Target, an acylphosphatase from unclassified Oscillospiraceae (possibly one domain of the protein): MEEKIRKYILVGGMVQGVGFRWFARQCAESCHLTGWVANLDDGRVELEVQGLDGDVNRFVGMILRGHGFIRVMEYEERKLPVVSGELDFQVKD

Starting nanobody: QVQLQESGGGLVQAGGSLRLSCAASGSTSSIIIMGWYRQAPGKQREFVAISHGDIPLYAGSVKGRFTISRDNAKNTVYLQMNSLEPEDTAVYYCNVNTDSGTYWGQGTQVTVSA

Co-folded model of the target and the binder:
């Protein structure tokens, strides 16, 4: 049985002002993931995603491929503990 | 199921180079990302590099010194490690992300002596 996982992801490059957070929400929803995405003051975007391992993998593949003017050029990740009760994927301001 | 076999680790002096290899076998058609992570004694496993298709991405600590490459026909990923420093000492793990799960190799030891 595939387990739920949670990841913190930090991306840089052409990721602010290019529709990345909306794109990330669409990708997360299509992969049945919960979590959130937010812009950082330094021009990077941070996010947490949670769901089945394969679904998280597909999500990461989608955001690395990008869409439109989105270009991920910097990438960091780390595993986080799974949280309970999270029901959606939110765009934070 | 995906099976992973790493090779290429060893002992090297600071400033030296090593090349790691990882061959994937089994149900390889669903592979999305191949990459490398490492774990030093007493630390958590950390991201080193990934290859999504032909696009490489690196942790900041190895950028400019390490190069990830991938031979899709052989389902093999490589990590060329140059300008090695003692702080690069760790067990290096091959990692493969598929649409149904994540697979890890058993690890290969890299030791960099002063």
């Amino acid at each position: 049985m595939e387990e739920k996982i949670r990841k913190y992801i930090l991306v840089g490059g052409m990721v602010q002002g290019v529709g990345f957070r909306w794109f990330a929400r669409q990708c997360a929803e299509s992969c049945h993931l919960t979590g959130w995405v937010a812009n950082l003051d330094d021009g990077r975007v941070e996010l947490e995603v949670q769901g089945l391992d394969g679904d998280v993998n597909r999500f990461v593949g989608m955001i690395l491929r990008g869409h439109g003017f989105i270009r991920v050029m910097e990438y960091e990740e780390r595993k986080l503990p799974v949280v309970s009760g999270e029901l959606d994927f939110q765009v934070k301001d | 199921q995906v099976q992973l076999q790493e090779s290429g680790g060893g002992l090297v002096q600071a400033g030296g180079s090593l090349r790691l290899s990882c061959a994937a076998s089994g149900s390889t058609s669903s592979i999305i990302i191949m990459g490398w992570y490492r774990q030093a004694p007493g630390k958590q496993r950390e991201f080193v590099a990934i290859s999504h298709g032909d696009i490489p991405l690196y942790a900041g600590s190895v950028k400019g010194r390490f190069t990830i490459s991938r031979d899709n026909a052989k389902n093999t990923v490589y990590l060329q490690m140059n300008s090695l420093e003692p702080e690069d000492t760790a067990v290096y793990y091959c990692n493969v992300n598929t649409d149904s799960g994540t697979y890890w190799g058993q690890g290969t030891q890299v030791t960099v002596s002063a």

The site on the target combines a helical stretch from Asp53 to Arg65 with Val72 and the strand from Met73 to Glu77, with Glu2 and Lys7 nearby. Structures and outcomes alike are computed rather than measured, so changes in binding reflect how each variant's interface is rated in a prediction. Every substitution is made in the nanobody, numbered sequentially, and each variant is compared with the parent, the best design so far.

What does Leu57→Val do in CDR2, where the leucine lies against the target's Leu64, Val72, Met73 and Tyr75? Computed binding goes down sharply, and no reliable complex emerges. The shorter valine probably cannot reach across this largely hydrophobic patch.

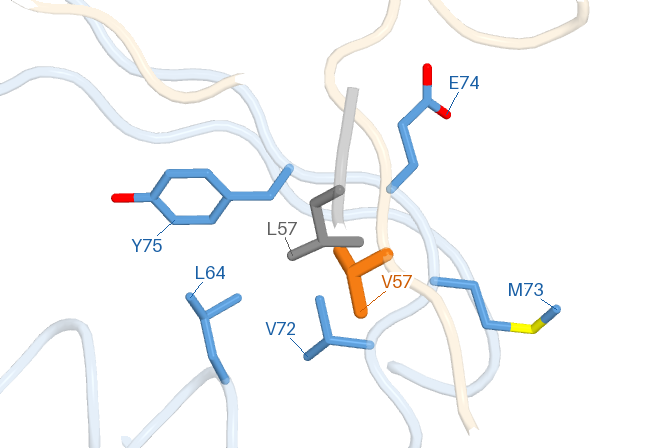
Leu57→Val beside target Leu64 and Val72 to Tyr75, with the old side chain gray, the new one orange and target residues blue. Dashes in these pictures mark polar contacts in a single prediction; the text follows the consensus of the predictions, so the two can differ.

How does His52→Tyr fare, given that this CDR2 histidine touches the target's Gly61, Leu64 and Arg65 and hydrogen-bonds to the Gly61 backbone? It comes out ahead in the prediction and becomes the parent. Tyrosine keeps the packing without the hydrogen bond, suggesting that a broad ring matters more over the flat spot at the glycine.

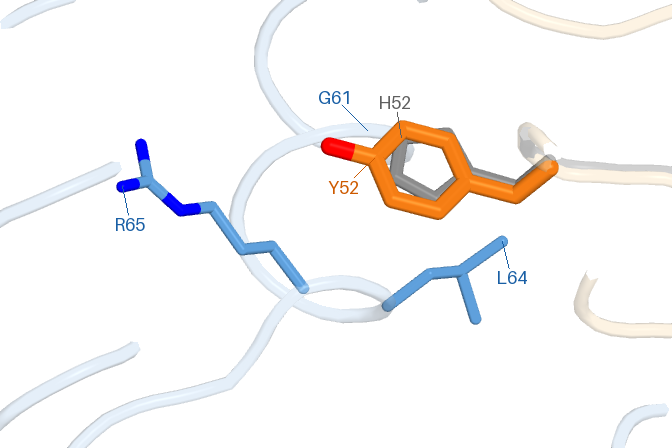
His52→Tyr with target Gly61, Leu64 and Arg65.

What follows from Asn97→Arg, at a CDR3 residue resting against the target's Asn57? The substitution is predicted to strengthen binding and is carried forward. Arginine retains that contact and forms a salt bridge with target Glu77, which apparently outweighs the nearby positive charge of target Lys7.

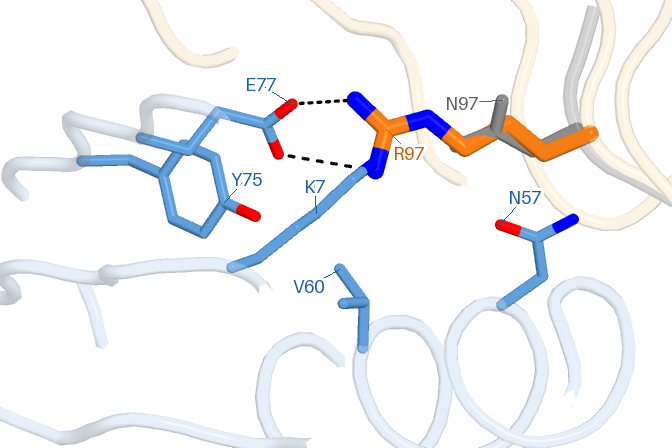
Asn97→Arg with target Lys7, Asn57 and Glu77.

What about Ile32→Arg + Thr102→Val, when the CDR1 isoleucine touches the target's Asn57 and Arg58 and the CDR3 threonine hydrogen-bonds to its Asp53 and Asn57? This is a far poorer predicted binder, with no dependable pose. The arginine may repel target Arg58, and valine lacks threonine's hydroxyl, but the two effects cannot be separated.

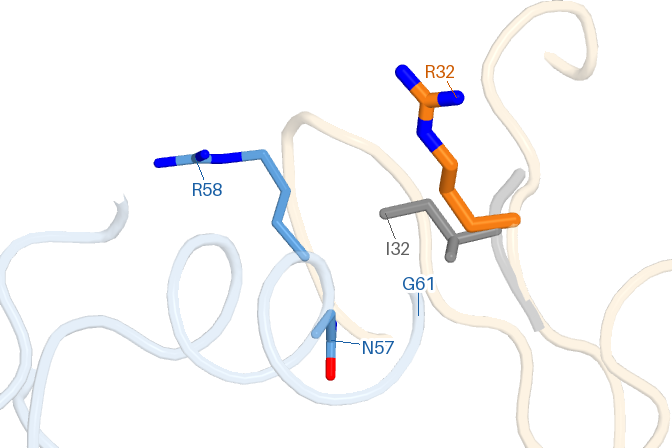
Ile32→Arg, laid onto the parent's pose, with target Asn57, Arg58 and Gly61.

Does Asp54→Gly matter, at a CDR2 position with no lasting target contact? Computed binding stays about level, and the parent is kept. Glycine makes no steady contact either, so this side chain probably contributes little.

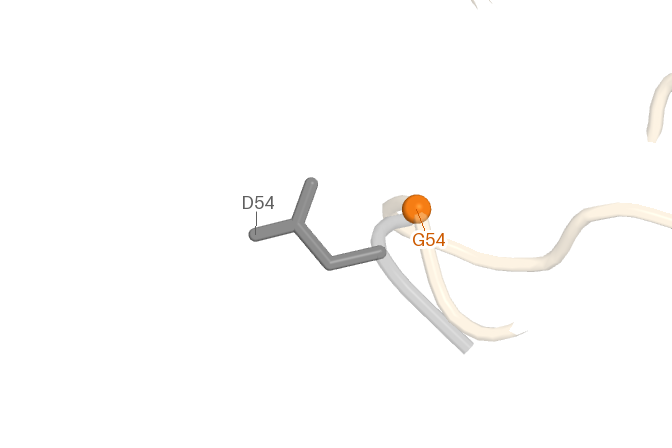
Asp54→Gly, with no target residue close enough to be drawn.

What happens with Ile33→Ala + Arg97→Leu, where the CDR1 isoleucine meets the target's Val60 and the arginine touches its Asn57 and pairs with its Glu77? The variant falls far behind in the prediction. Alanine loses Val60, and leucine keeps Asn57 but cannot form the salt bridge. Tyr52 picks up target Val60, while CDR2 loses contacts with target Arg65, Val72 and Tyr75. Either substitution could be responsible.

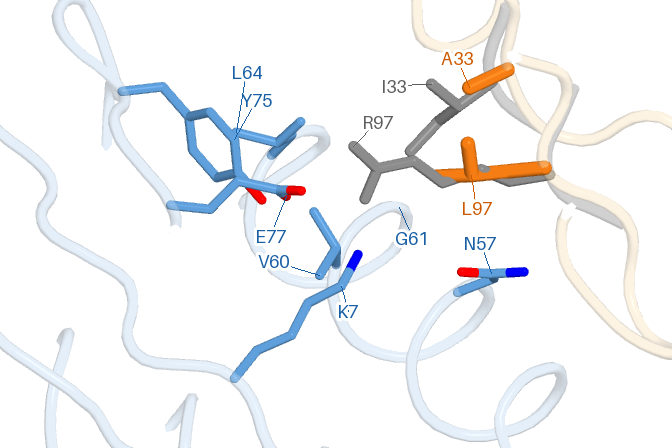
Ile33→Ala + Arg97→Leu with target Asn57, Val60 and Glu77.

How does Thr98→His turn out in CDR3, where the threonine's backbone hydrogen-bonds to the target's Asn57? It is predicted to bind more weakly. The backbone bond survives, so the contacts do not explain the drop; the ring may suit the loop's shape less well.

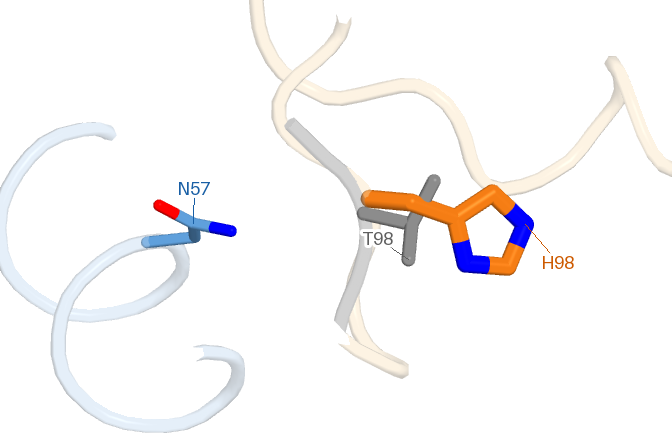
Thr98→His with target Asn57.

What comes of Tyr52→Phe + Ile55→Leu in CDR2, with the tyrosine covering the target's Gly61, Leu64 and Arg65 and the isoleucine grazing its Leu64? Computed binding goes up, making this the new parent. Phenylalanine covers the same residues, so the hydroxyl seems dispensable. Leucine brushes target Val72 as well as Leu64, while framework Tyr37 packs less against target Glu77. A better hydrophobic fit is plausible, though neither substitution can be credited alone.

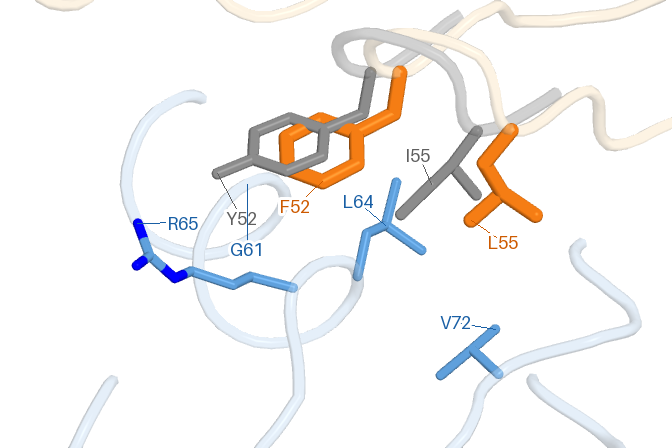
Tyr52→Phe + Ile55→Leu with target Gly61, Leu64, Arg65 and Val72.

What is the effect of Ile32→His, replacing the side chain that leans on the target's Asn57 and Arg58? The result is a poorer predicted binder. Histidine holds neither contact, although Tyr37 regains its packing with target Glu77 and framework Gln44 bonds to the backbone of target Lys79. An aliphatic side chain probably fits better along the nonpolar stem of target Arg58.

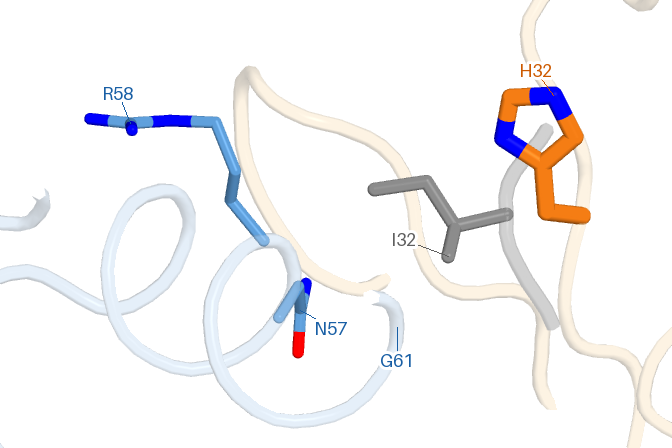
Ile32→His with target Asn57, Arg58 and Gly61.

Where does Arg97→Val lead, given arginine's contact with the target's Asn57 and salt bridge to its Glu77? It is predicted to weaken binding greatly, and the pose becomes uncertain. Valine cannot form the bridge, but the original asparagine also lacked it, so a branched hydrophobic group may itself be unsuited to these polar surroundings.

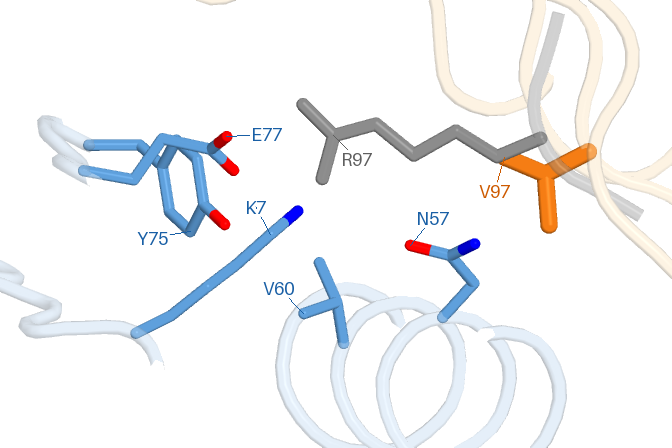
Arg97→Val with target Lys7, Asn57 and Glu77.

How much does Ile50→Val change, at the CDR2 residue lying against the target's Tyr75? The variant comes out behind in the prediction. Valine has no steady target contact, suggesting that isoleucine's extra carbon is needed to reach the ring.

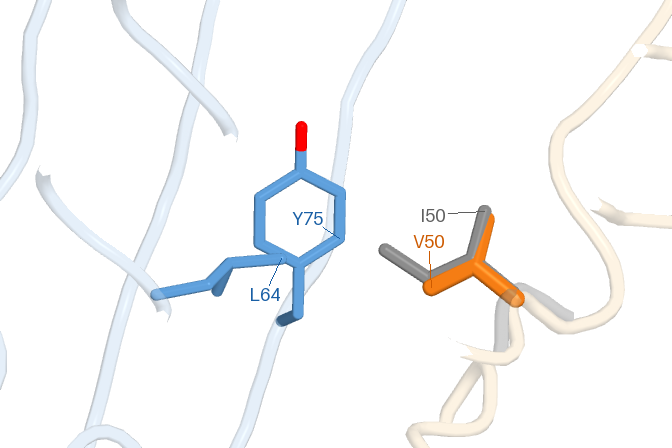
Ile50→Val with target Leu64 and Tyr75.

What results from Ser100→Phe + Gly101→Arg in CDR3, where the serine skims the target's Glu2 and Gly54 and the glycine's backbone bonds to its Asn57? Predicted binding is essentially unchanged, and the parent stays. Phe100 gains a backbone-to-backbone hydrogen bond with target Gly54, while Arg101 loses the bond and only brushes target Asp53, Gly54 and Asn57. The gain and loss may cancel.

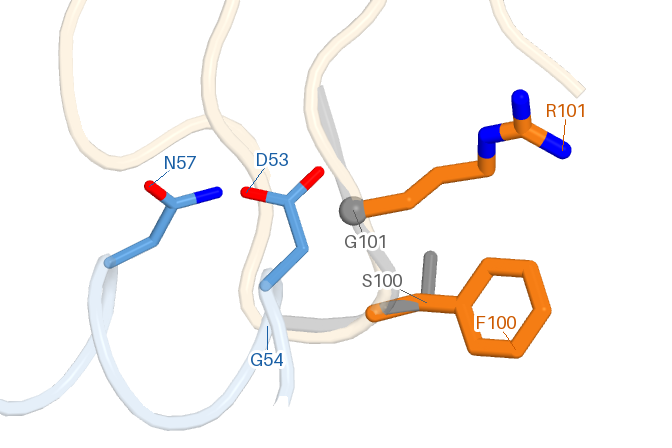
Ser100→Phe + Gly101→Arg with target Asp53, Gly54 and Asn57.

And Ser100→Lys alone, at that same light contact with the target's Glu2 and Gly54? It roughly ties with the parent in the prediction and is not adopted. Lysine grazes only Gly54 and forms no salt bridge with Glu2, so the side chain probably remains largely exposed.

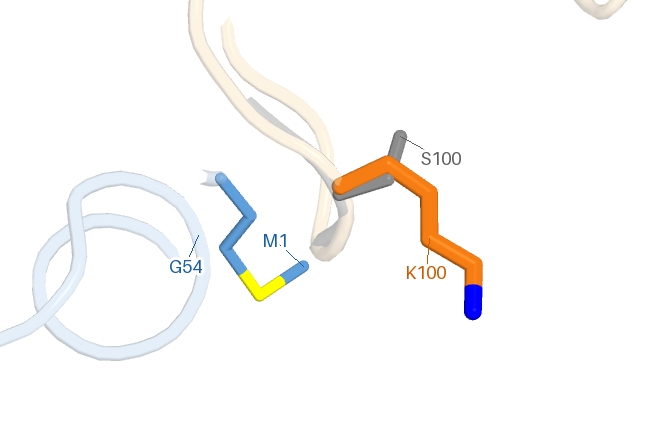
Ser100→Lys with target Met1 and Gly54.

What does Leu55→Ala do, considering that the leucine only brushes the target's Leu64 and Val72? Computed binding goes down. Alanine loses both contacts, though Tyr37 again packs against target Glu77. Even light coverage of this edge seems to count.

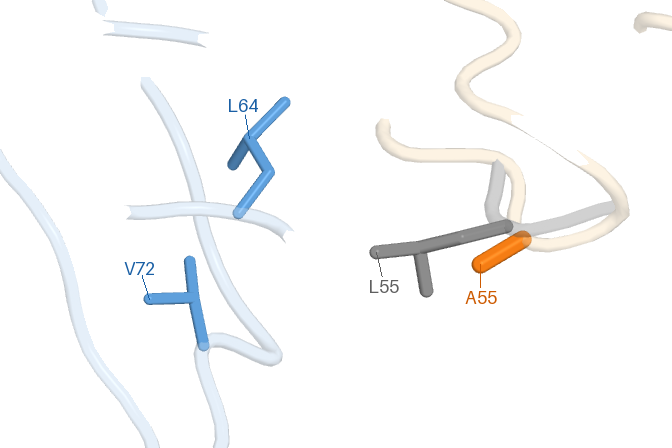
Leu55→Ala with target Leu64 and Val72.

How does Leu55→Lys compare, at the same spot beside the target's Leu64 and Val72? Predicted binding holds about steady, and leucine is retained. Lysine hydrogen-bonds to the backbones of both residues, while Tyr37 packs against target Glu77 and Gln44 bonds to the backbone of target Lys79. Reach may matter more here than hydrophobicity.

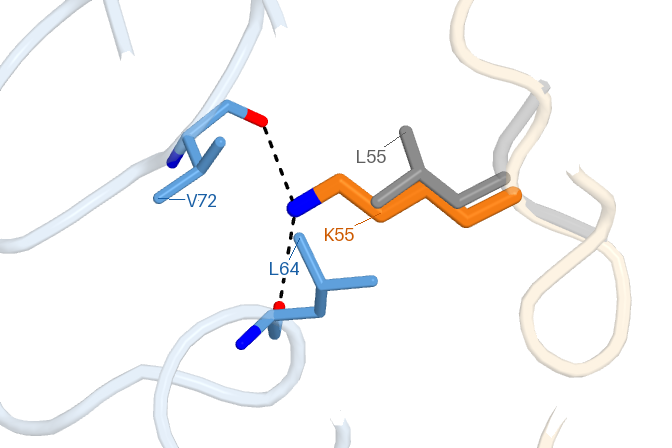
Leu55→Lys with target Leu64 and Val72.

What happens under Ile33→Val + Arg97→Ile, which alters the contact with the target's Val60 and those with its Asn57 and Glu77? The variant is predicted to bind much more weakly, with no trustworthy pose. Since valine at 97 was enough for a similar fall, the isoleucine there is a likely cause, leaving the effect of Val33 unknown.

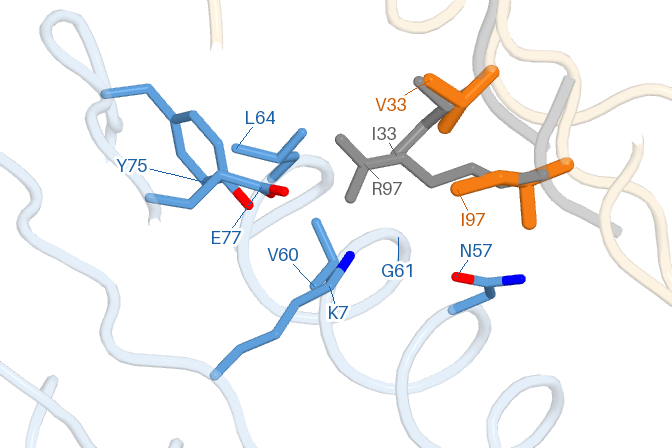
Ile33→Val + Arg97→Ile, laid onto the parent's pose, with target Asn57, Val60 and Glu77.

How does Ile32→Thr + Tyr58→Phe fare, when the isoleucine touches the target's Asn57 and Arg58 and the CDR2 tyrosine skims its Tyr75? The pair is predicted to weaken binding. Threonine loses its hold on the helix, while phenylalanine lightly touches target Tyr75 and Glu76. The lost packing echoes histidine at 32, although this variant does not isolate the cause.

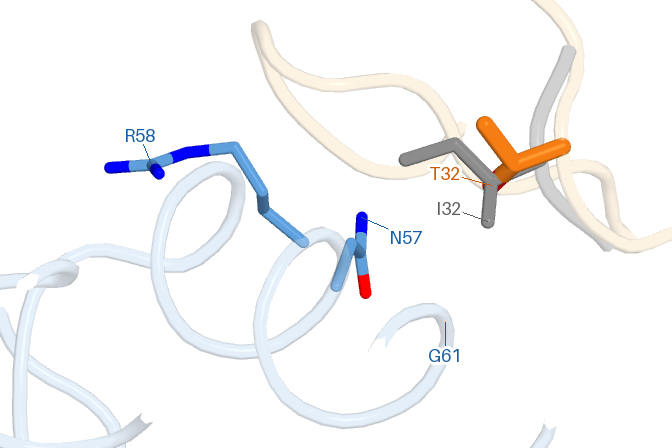
Ile32→Thr with target Asn57, Arg58 and Gly61.

What follows from Phe52→Gly, at the ring lying over the target's Gly61, Leu64 and Arg65? It trails the parent in the prediction. Glycine only grazes Leu64 and Arg65. Ile33 and Ile50 take up contact with target Leu64 as Leu57 loses it, and framework Phe47 leaves target Glu76 and Glu77. The ring probably both covers the helix and helps seat the nanobody.

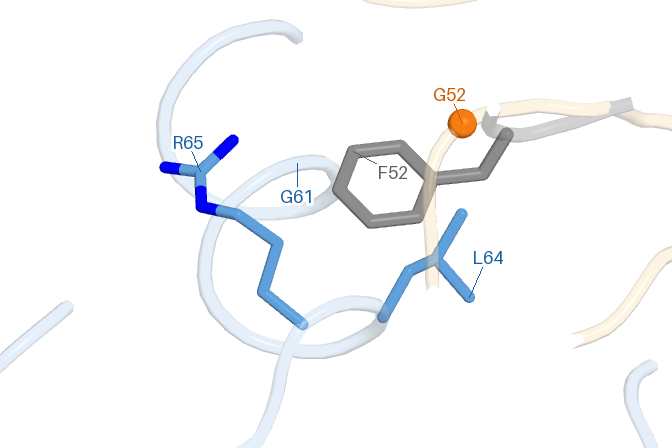
Phe52→Gly with target Gly61, Leu64 and Arg65.

What about Ile50→Thr + Leu57→Asp, where the isoleucine meets the target's Tyr75 and the leucine spans its Leu64, Met73, Glu74 and Tyr75? Computed binding drops steeply, and no convincing complex is found. Both substitutions put shorter, polar groups on a mostly hydrophobic patch, and aspartate may also repel target Glu74. Their separate shares are unknown.

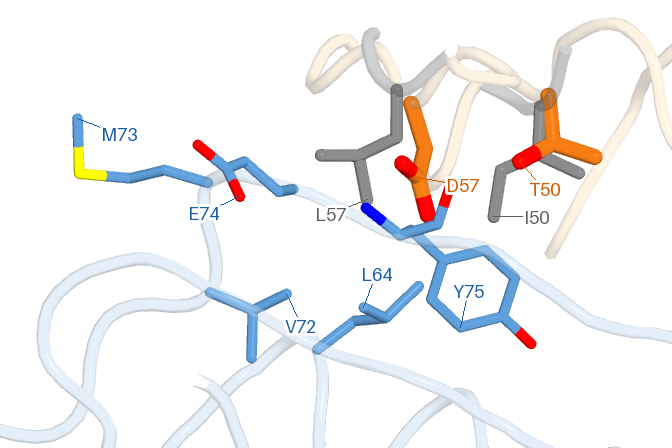
Ile50→Thr + Leu57→Asp, laid onto the parent's pose, with target Leu64 and Val72 to Tyr75.

The best design overall carries His52→Phe + Ile55→Leu + Asn97→Arg. It is a far better predicted binder than the starting nanobody, and its interface is modelled with confidence.

Final nanobody: QVQLQESGGGLVQAGGSLRLSCAASGSTSSIIIMGWYRQAPGKQREFVAISFGDLPLYAGSVKGRFTISRDNAKNTVYLQMNSLEPEDTAVYYCNVRTDSGTYWGQGTQVTVSA

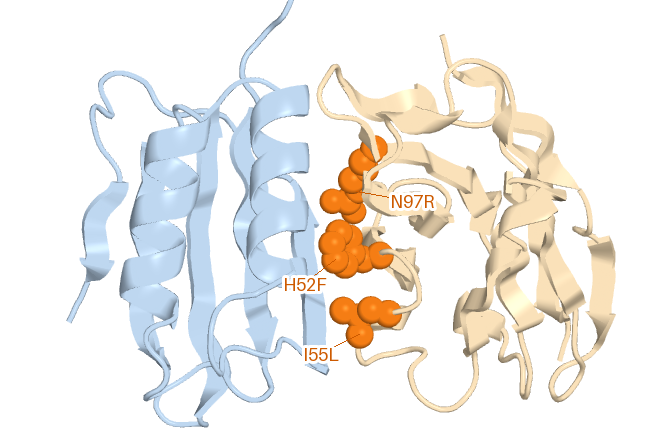
The whole final complex, with the target pale blue, the nanobody pale orange and the side chains that differ from the start as orange spheres.

Against this target, the predictions favor hydrophobic side chains with enough reach: leucine at nanobody position 57 and isoleucine at 50 around target Tyr75, phenylalanine or tyrosine at 52 over target Gly61, Leu64 and Arg65, and isoleucine at 32 beside target Arg58. Ile33 meets target Val60, though it was never changed alone. Position 55 accepts leucine or lysine, while the nanobody's 54 and 100 appear tolerant.

On the polar side, the predictions favor arginine at 97 paired with target Glu77, and threonine over histidine at 98. The final design also keeps CDR3 hydrogen bonds to target Asp53 and Asn57, and framework contacts from Tyr37, Phe47 and Gly60 along the target's strand. The changes to avoid, by these predictions, are branched hydrophobic residues at 97, polar replacements at 32, and shorter side chains at 50, 52, 55 or 57.